The target is an acyl-ACP thioesterase domain-containing protein from Limosilactobacillus.

Target sequence: MKFREKIITAYQAPKVKRVPRGRRPKPIAADVLLTEKRYHVRYFDLDANRHVNNARYFDWLLDPLGEQFLTTHQLKSFSIQYHQEVRADHDITSEFTMADPHTSLHQIKSNGKLCTKAKFSWLG

Starting antibody Fv, numbered sequentially along each chain: VH: QVQLVQSGSEVKKPGASVTVSCKASGYIFTNSNIHWVRQAPGQGLEWIGWINLGDGETNYGQKFEDRVSMTRETSISTAYMELRSLRSDDTAVYYCLTRQIKGGNLFAYWGQGTLVTVSS VL: DIQMTQSPSTLSASVGDRVTITCRASQTINDALAWYQQKPGKAPNILIYKASSLENGVPARFSGGGSGTEFTLTISGLQPDDFATYYCQQNYMYSQTFGQGTKVEIK

Folding the sequences together gives this model.
């Protein structure tokens, strides 16, 4: 599978099918204090089949990094693993930490349960 | 209660290596990090790195990357830090520590410290 | 690595004083800052995490403030037990650096 096709598939796919082993996001260690934001999943976040739009997952993953980070860094690559579907009318927490200046590790939780893991690599 | 017990004091010559052990007892999450921090006499705290007890992932301070190795043995709940090519300015007390988040609260546990003396 | 700079390096104060220690980060670390107290010959103890959250059992005279790049530790009504060295530490990144320390001494 070409690199770009895997990125497009991961970005647009709400459910994890298969992720190359060398690209799976690592779990964030339990003792890492995470920067977090909360989001409410609204009715209008659903698509026609009542599933949360994949683009909303990207918005939730990246927003906690903040404007200064997002305007001064360019995305190099990413990997997303979906574990559980996010439900409408529930709150989610998007958390991240920086593994190094160029690597962010992310997770989305709902009701304390892991829904999504992600790793983003950055230029800048 | 979580307790971290470190190996005893060491005296080494310049150019040698030292390994300090840190044995954890009580409950510790397997996805927890053991951090290593040193303090030279009369000086401040200096972070060396951490090792994840679950998967063995390491992250080292830039100053130490070329000389430090951290390992663990999960069956005996023990972390190890090896510092190579010792110099006299590596003389310090070496601490291990872990932090755990329980119910939204942080808990920090420190080992008792291990004095490593490097002298010719 | 993120550089953490404390000021002052040494602070002389009397029992009952209000003292403030400052910690600066070389880049934003949001609220990912901890404060530790260390007495001679002992391992440090954590006082504050997430910039302002007081650790269980730490007296209410300790408080933390700030976010981004500027942080403070304040002791209101200094007690004899508070004469020690204080360190900030960032945990915004995996590489979790300390400030150089602030020694609080009896005036």
């Amino acid at each position: 599978m070409k690199f770009r096709e895997k990125i497009i598939t991961a970005y647009q796919a709400p459910k994890v099918k298969r992720v190359p082993r060398g690209r799976r996001p690592k779990p964030i260690a339990a003792d890492v204090l995470l920067t977090e934001k909360r989001y409410h999943v609204r009715y209008f976040d659903l698509d026609a089949n009542r599933h949360v739009n994949n683009a909303r997952y990207f918005d939730w993953l990246l927003d906690p990094l903040g404007e200064q980070f997002l305007t001064t860094h360019q995305l190099k690559s990413f990997s997303i693993q979906y574990h559980q579907e996010v439900r409408a009318d529930h709150d989610i927490t998007s958390e991240f930490t920086m593994a190094d200046p160029h690597t962010s590790l992310h997770q989305i939780k709902s009701n304390g349960k892991l829904c999504t893991k992600a790793k983003f690599s950055w230029l800048g | 209660q979580v307790q971290l017990v470190q190996s005893g004091s060491e005296v080494k010559k310049p150019g040698a290596s030292v390994t300090v052990s840190c044995k954890a007892s009580g409950y510790i999450f397997t996805n927890s990090n053991i951090h290593w921090v040193r303090q030279a006499p009369g000086q401040g705290l200096e972070w060396i790195g951490w090792i994840n007890l679950g998967d063995g992932e390491t992250n080292y301070g830039q100053k130490f990357e070329d000389r430090v190795s951290m390992t663990r043995e999960t069956s005996i709940s023990t972390a190890y830090m090896e510092l190579r090519s010792l110099r006299s300015d590596d003389t310090a007390v070496y601490y291990c520590l872990t932090r755990q988040i329980k119910g939204g609260n942080l808990f920090a546990y420190w080992g008792q410290g291990t004095l490593v003396t490097v002298s010719s | 690595d993120i550089q953490m700079t404390q000021s002052p390096s040494t602070l002389s104060a009397s029992v009952g004083d209000r003292v403030t220690i400052t910690c600066r980060a070389s880049q934003t670390i949001n609220d990912a800052l901890a404060w530790y107290q260390q007495k001679p010959g002992k391992a440090p103890n954590i006082l504050i995490y997430k910039a302002s959250s007081l650790e269980n059992g730490v007296p209410a005279r300790f408080s933390g403030g700030g976010s981004g790049t500027e942080f403070t530790l304040t002791i209101s009504g200094l007690q004899p037990d508070d004469f020690a060295t204080y360190y900030c530490q960032q945990n915004y990144m995996y590489s979790q650096t300390f400030g150089q320390g602030t020694k609080v001494e009896i005036k």

All structures and binding effects described here come from computation rather than measurement.

Problem: The starting design is the first reference. What does heavy-chain N31K, in CDR-H1, do?

Solution: Predicted binding is essentially unchanged, so the reference stays. The asparagine hydrogen-bonds to the backbone of target I28 and A30 and lies against A29 and A30, whereas lysine only grazes A30. A new contact between heavy-chain R99 and target D31 may compensate.

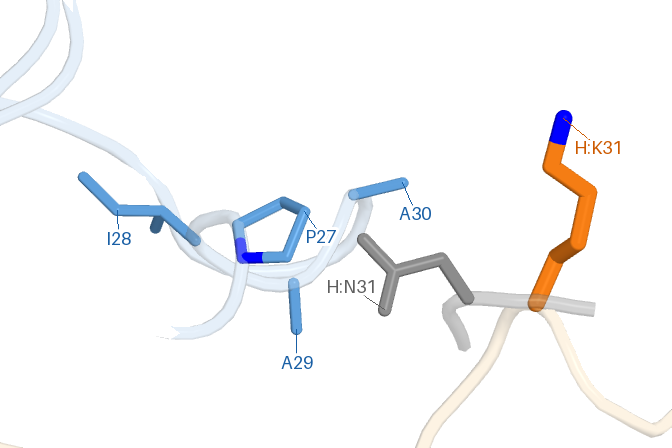
Heavy-chain N31K beside target P27 to A30, with the old side chain gray, the new one orange and target residues blue. The close-ups each come from a single predicted structure, whose polar contacts are dashed; the description keeps to bonds found in a majority of the models.

Problem: What follows from heavy-chain S32R, also in CDR-H1?

Solution: This mutation is expected to enhance affinity and joins the reference. Serine has no lasting contact, while arginine reaches target D31, where its positive charge plausibly suits the acidic side chain. The gain comes although heavy-chain N33 loses a hydrogen bond to target D31 and light-chain N30 leaves target T35.

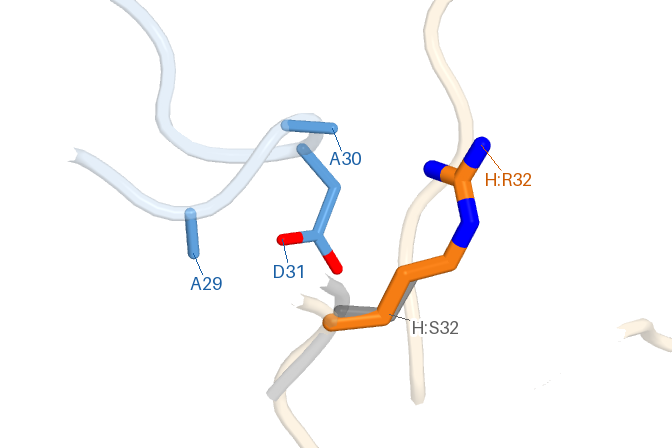
Heavy-chain S32R with target A29, A30 and D31.

Problem: How does heavy-chain N31L fare?

Solution: It ranks lower and is dropped. Leucine has no polar side-chain group, and the hydrogen bonds to target I28 and A30 vanish, as does the contact between heavy-chain I101 and target D31. Lysine gives up the same bonds without penalty in the earlier reference, so their loss is probably only part of the explanation.

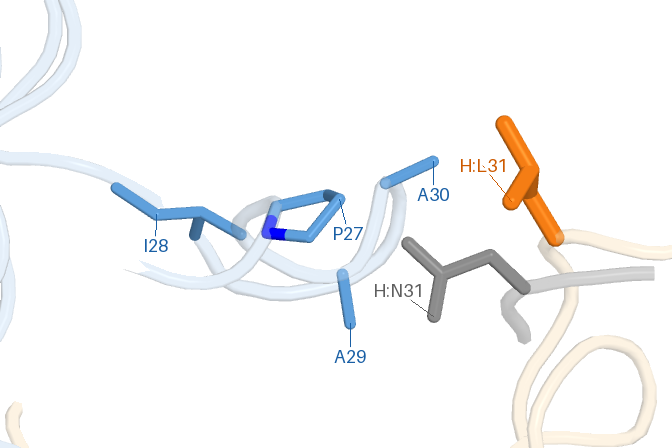
Heavy-chain N31L with target P27 to A30.

Problem: What happens when heavy-chain A108V in CDR-H3 accompanies light-chain Y94L in CDR-L3?

Solution: The design ranks about level, and neither mutation is kept. Heavy-chain position 108 makes no sustained target contact. Light-chain L94 loses the tyrosine's reach to target L105 but still meets V32, T97 and A99 and keeps the backbone hydrogen bond with M98. A smaller hydrophobic residue seems adequate on this largely nonpolar patch.

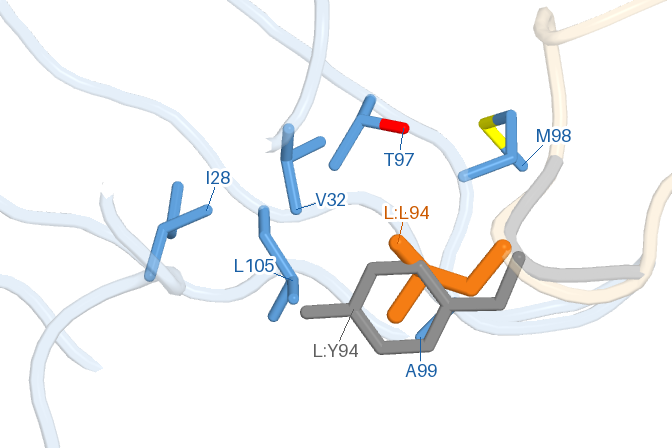
Light-chain Y94L with target I28, V32, T97, M98, A99 and L105.

Problem: What is the effect of light-chain D31E, in CDR-L1?

Solution: Predicted binding holds steady, as does the reference. Aspartate only brushes target T35, and the longer glutamate finds no regular partner, suggesting a peripheral position.

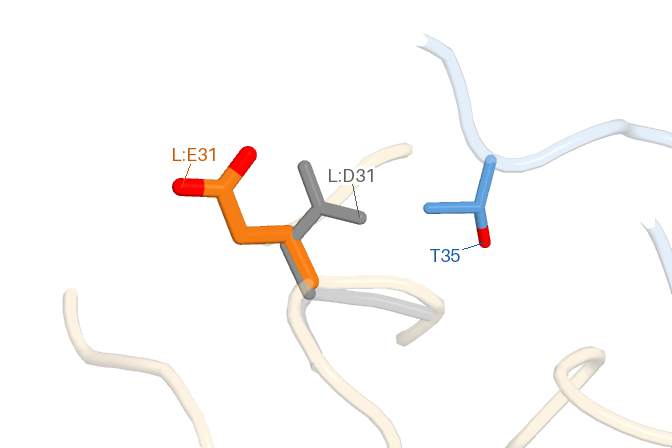
Light-chain D31E near target T35.

Problem: How do heavy-chain R32L and heavy-chain I101S, in CDR-H3, perform together?

Solution: The modelled interface deteriorates sharply, and the pair is discarded. In the reference, both residues touch target D31, and the isoleucine also meets target L33. The variant cannot be placed reliably on the target. Removing the positive charge, the hydrophobic bulk or both could be responsible.

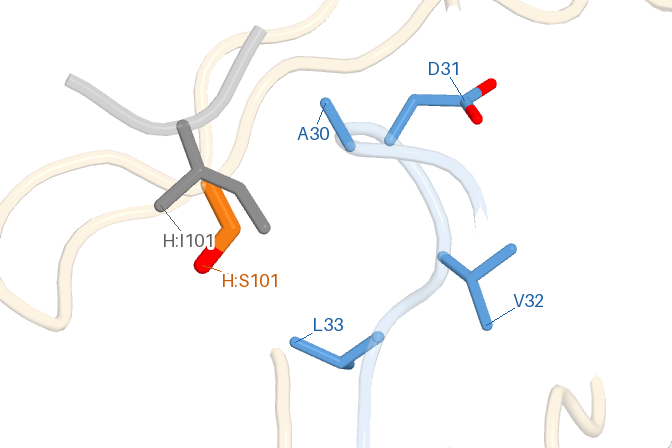
Heavy-chain I101S with target A30 to L33.

Problem: What comes of light-chain A32L, in CDR-L1, combined with light-chain Y94L?

Solution: Predicted binding is greatly improved, and both mutations enter the reference. Alanine hardly reaches target T35, but its replacement lies against target L33, L34 and T35, a mostly hydrophobic stretch. Light-chain N30 gains a hydrogen bond to target T35, and light-chain L94 behaves as before. The earlier level result with Y94L points toward A32L as the likelier contributor, though this trial does not isolate it.

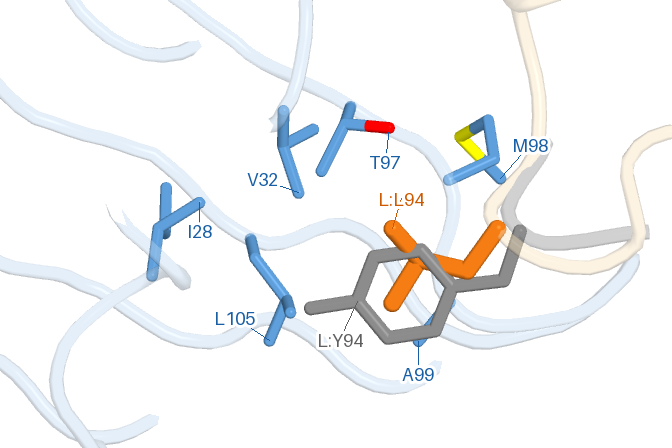
Light-chain Y94L with target I28, V32, T97, M98, A99 and L105.

Problem: Where does light-chain L32V leave the design?

Solution: It is expected to reduce affinity, so leucine stays. Valine keeps contact with target L33 and T35 but not L34, and a new salt bridge from heavy-chain D55 to target K26 does not rescue it. This single mutation suggests that leucine's extra reach matters.

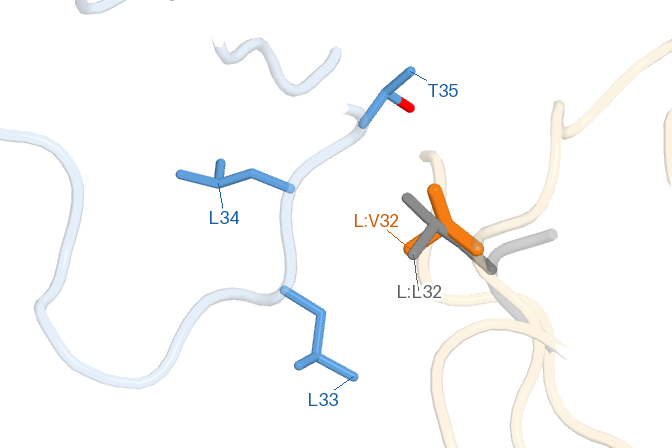
Light-chain L32V with target L33, L34 and T35.

Problem: What results from heavy-chain N33Y, in CDR-H1, with light-chain L32I?

Solution: Predicted binding shows no clear change, and the reference stands. Where asparagine only skims the target loop, tyrosine rests on target A29 and V32 and hydrogen-bonds through its backbone to D31. Isoleucine, however, retains only target L33, and heavy-chain N31 trades its bonds to target I28 and A30 for one to P27. Gains and losses may cancel.

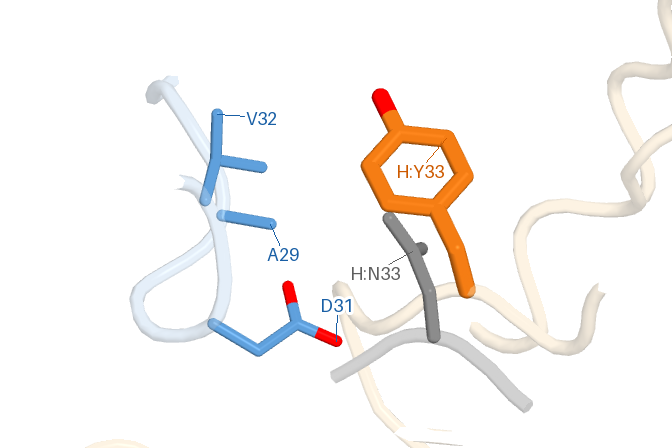
Heavy-chain N33Y with target A29, D31 and V32.

Problem: How does the design respond to heavy-chain N33L with light-chain D31N?

Solution: The modelled interface improves, and both mutations are carried forward. The leucine settles against the methyl group of target A29, while light-chain position 31 loses its charge and remains without a steady partner. Heavy-chain R32 now touches target A30 and forms a salt bridge with target D31, and heavy-chain D55 pairs with target K26. These gains may outweigh losses that include the backbone bond between light-chain Y92 and target M98. Neither mutation can be credited alone.

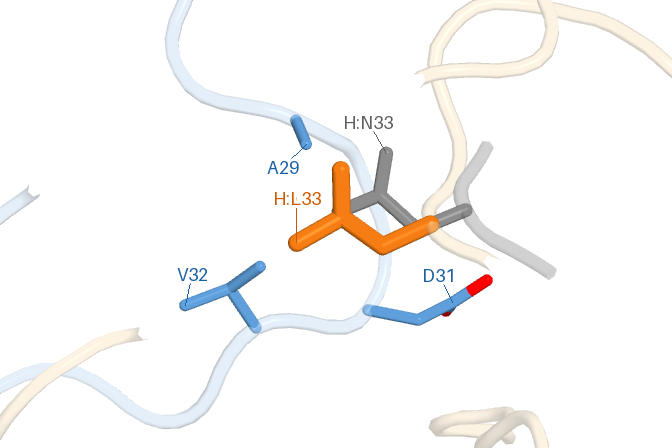
Heavy-chain N33L with target A29, D31 and V32.

Problem: What does light-chain M93A, in CDR-L3, change?

Solution: The ranking stays about the same, and methionine is retained. Alanine still meets target M98 but no longer reaches P101, so that outer contact appears dispensable.

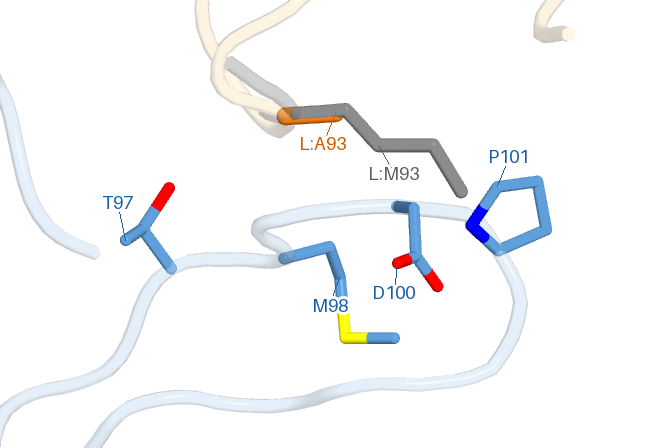
Light-chain M93A with target T97, M98, D100 and P101.

Problem: What is the outcome of light-chain K50G, in CDR-L2, with light-chain L94R?

Solution: The variant ranks far lower and is set aside. In the reference, the lysine lies against target L33 and the leucine against target V32, T97 and A99. The variant has no dependable binding arrangement. Glycine removes a contacting side chain and arginine brings charge to a largely nonpolar patch, so either could be disruptive.

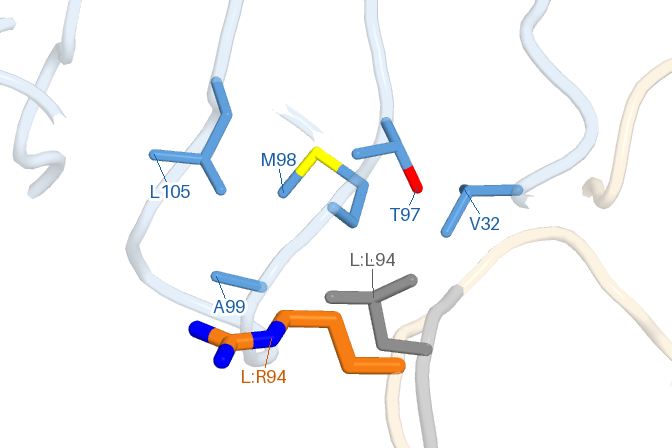
Light-chain L94R with target V32, T97, M98, A99 and L105.

Problem: How does heavy-chain L53P, in CDR-H2, combine with heavy-chain Q100E, in CDR-H3?

Solution: Predicted binding is reduced, and neither is adopted. Position 53 has no persistent contact, and position 100 only grazes target D31 before and after. Yet heavy-chain R32 loses its salt bridge to target D31, and heavy-chain N31 its bond to target I28. Glutamate may repel the target aspartate, or proline may reshape the neighbouring loops.

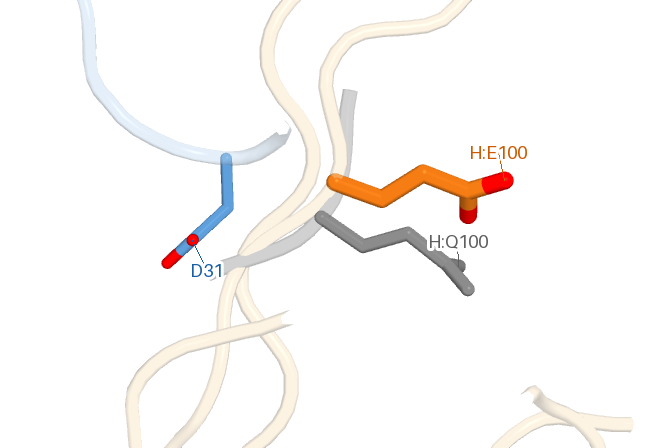
Heavy-chain Q100E beside target D31.

Problem: What do heavy-chain R32M and light-chain Y92L, in CDR-L3, do jointly?

Solution: They are expected to reduce affinity greatly, so the reference is kept. Methionine cannot form the arginine's salt bridge with target D31, and leucine lacks the aromatic ring that lies against target F96 and M98. No trustworthy pose emerges, and the two effects cannot be separated.

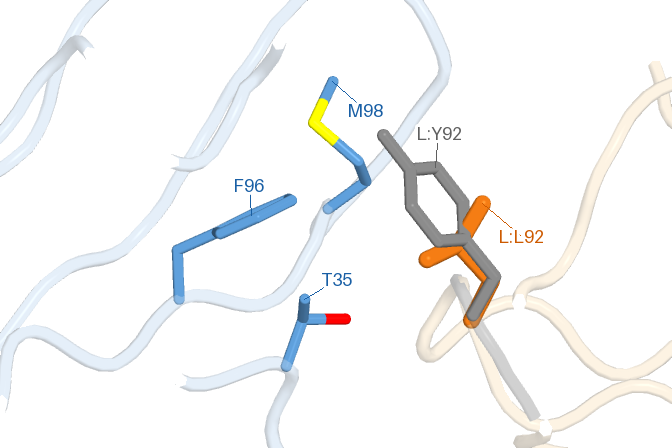
Light-chain Y92L with target T35, F96 and M98.

Problem: What happens when heavy-chain L53P is paired with heavy-chain Q100P?

Solution: The design ranks much lower and is not kept. Neither proline holds a target contact. Heavy-chain N31 loses its hydrogen bonds to target I28 and A30, and heavy-chain R32 leaves A30. Proline restricts backbone geometry, so the damage may arise indirectly through loop shape.

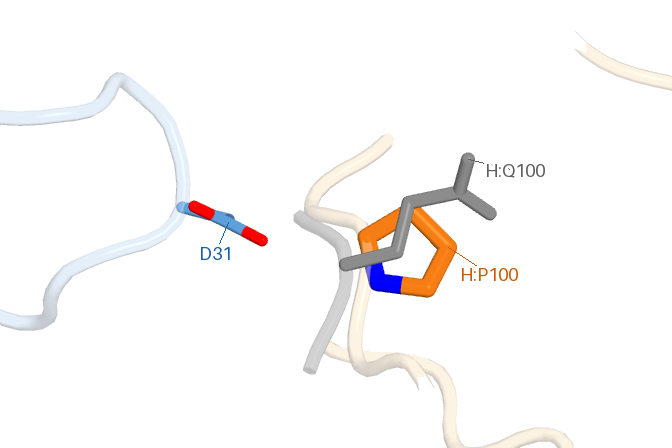
Heavy-chain Q100P near target D31.

The best design carries heavy-chain S32R and N33L with light-chain D31N, A32L and Y94L. It ranks far higher than the start and has a confidently predicted interface.

Final sequence: VH: QVQLVQSGSEVKKPGASVTVSCKASGYIFTNRLIHWVRQAPGQGLEWIGWINLGDGETNYGQKFEDRVSMTRETSISTAYMELRSLRSDDTAVYYCLTRQIKGGNLFAYWGQGTLVTVSS VL: DIQMTQSPSTLSASVGDRVTITCRASQTINNLLAWYQQKPGKAPNILIYKASSLENGVPARFSGGGSGTEFTLTISGLQPDDFATYYCQQNYMLSQTFGQGTKVEIK

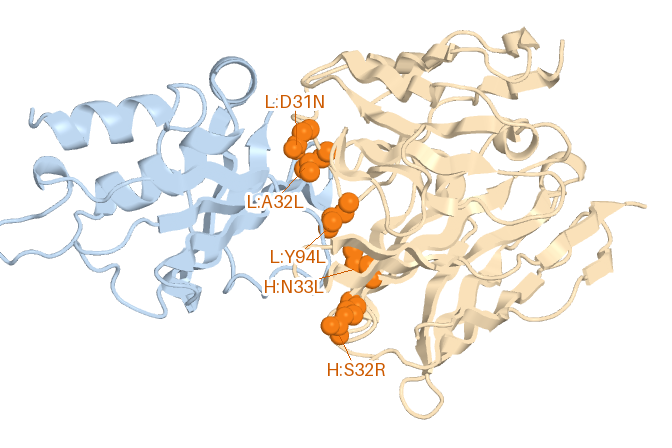
The final complex, with the target pale blue, the binder pale orange and side chains that differ from the start as orange spheres.

Along the target's K26 to D31 loop, the predictions favor arginine at heavy-chain 32 facing target D31, with heavy-chain I101 alongside. The best design also has heavy-chain N31 bonding to the target backbone, heavy-chain L33 against target A29 and heavy-chain D55 opposite target K26.

Elsewhere they favor mainly hydrophobic contact: leucine at light-chain 32 reaching target L34 and T35, and leucine or tyrosine at light-chain 94 over target V32, T97 and A99. Light-chain Y92 covers target F96 and M98, while light-chain K50 and N91 and heavy-chain L106 surround target L33. Light-chain 93 tolerates a small side chain.

The predictions argue against leucine at heavy-chain 31 and valine at light-chain 32. On the weaker evidence of paired mutations, they also discourage replacing heavy-chain R32 or I101 or light-chain K50 or Y92, placing arginine at light-chain 94, glutamate at heavy-chain 100, or proline at heavy-chain 53 or 100.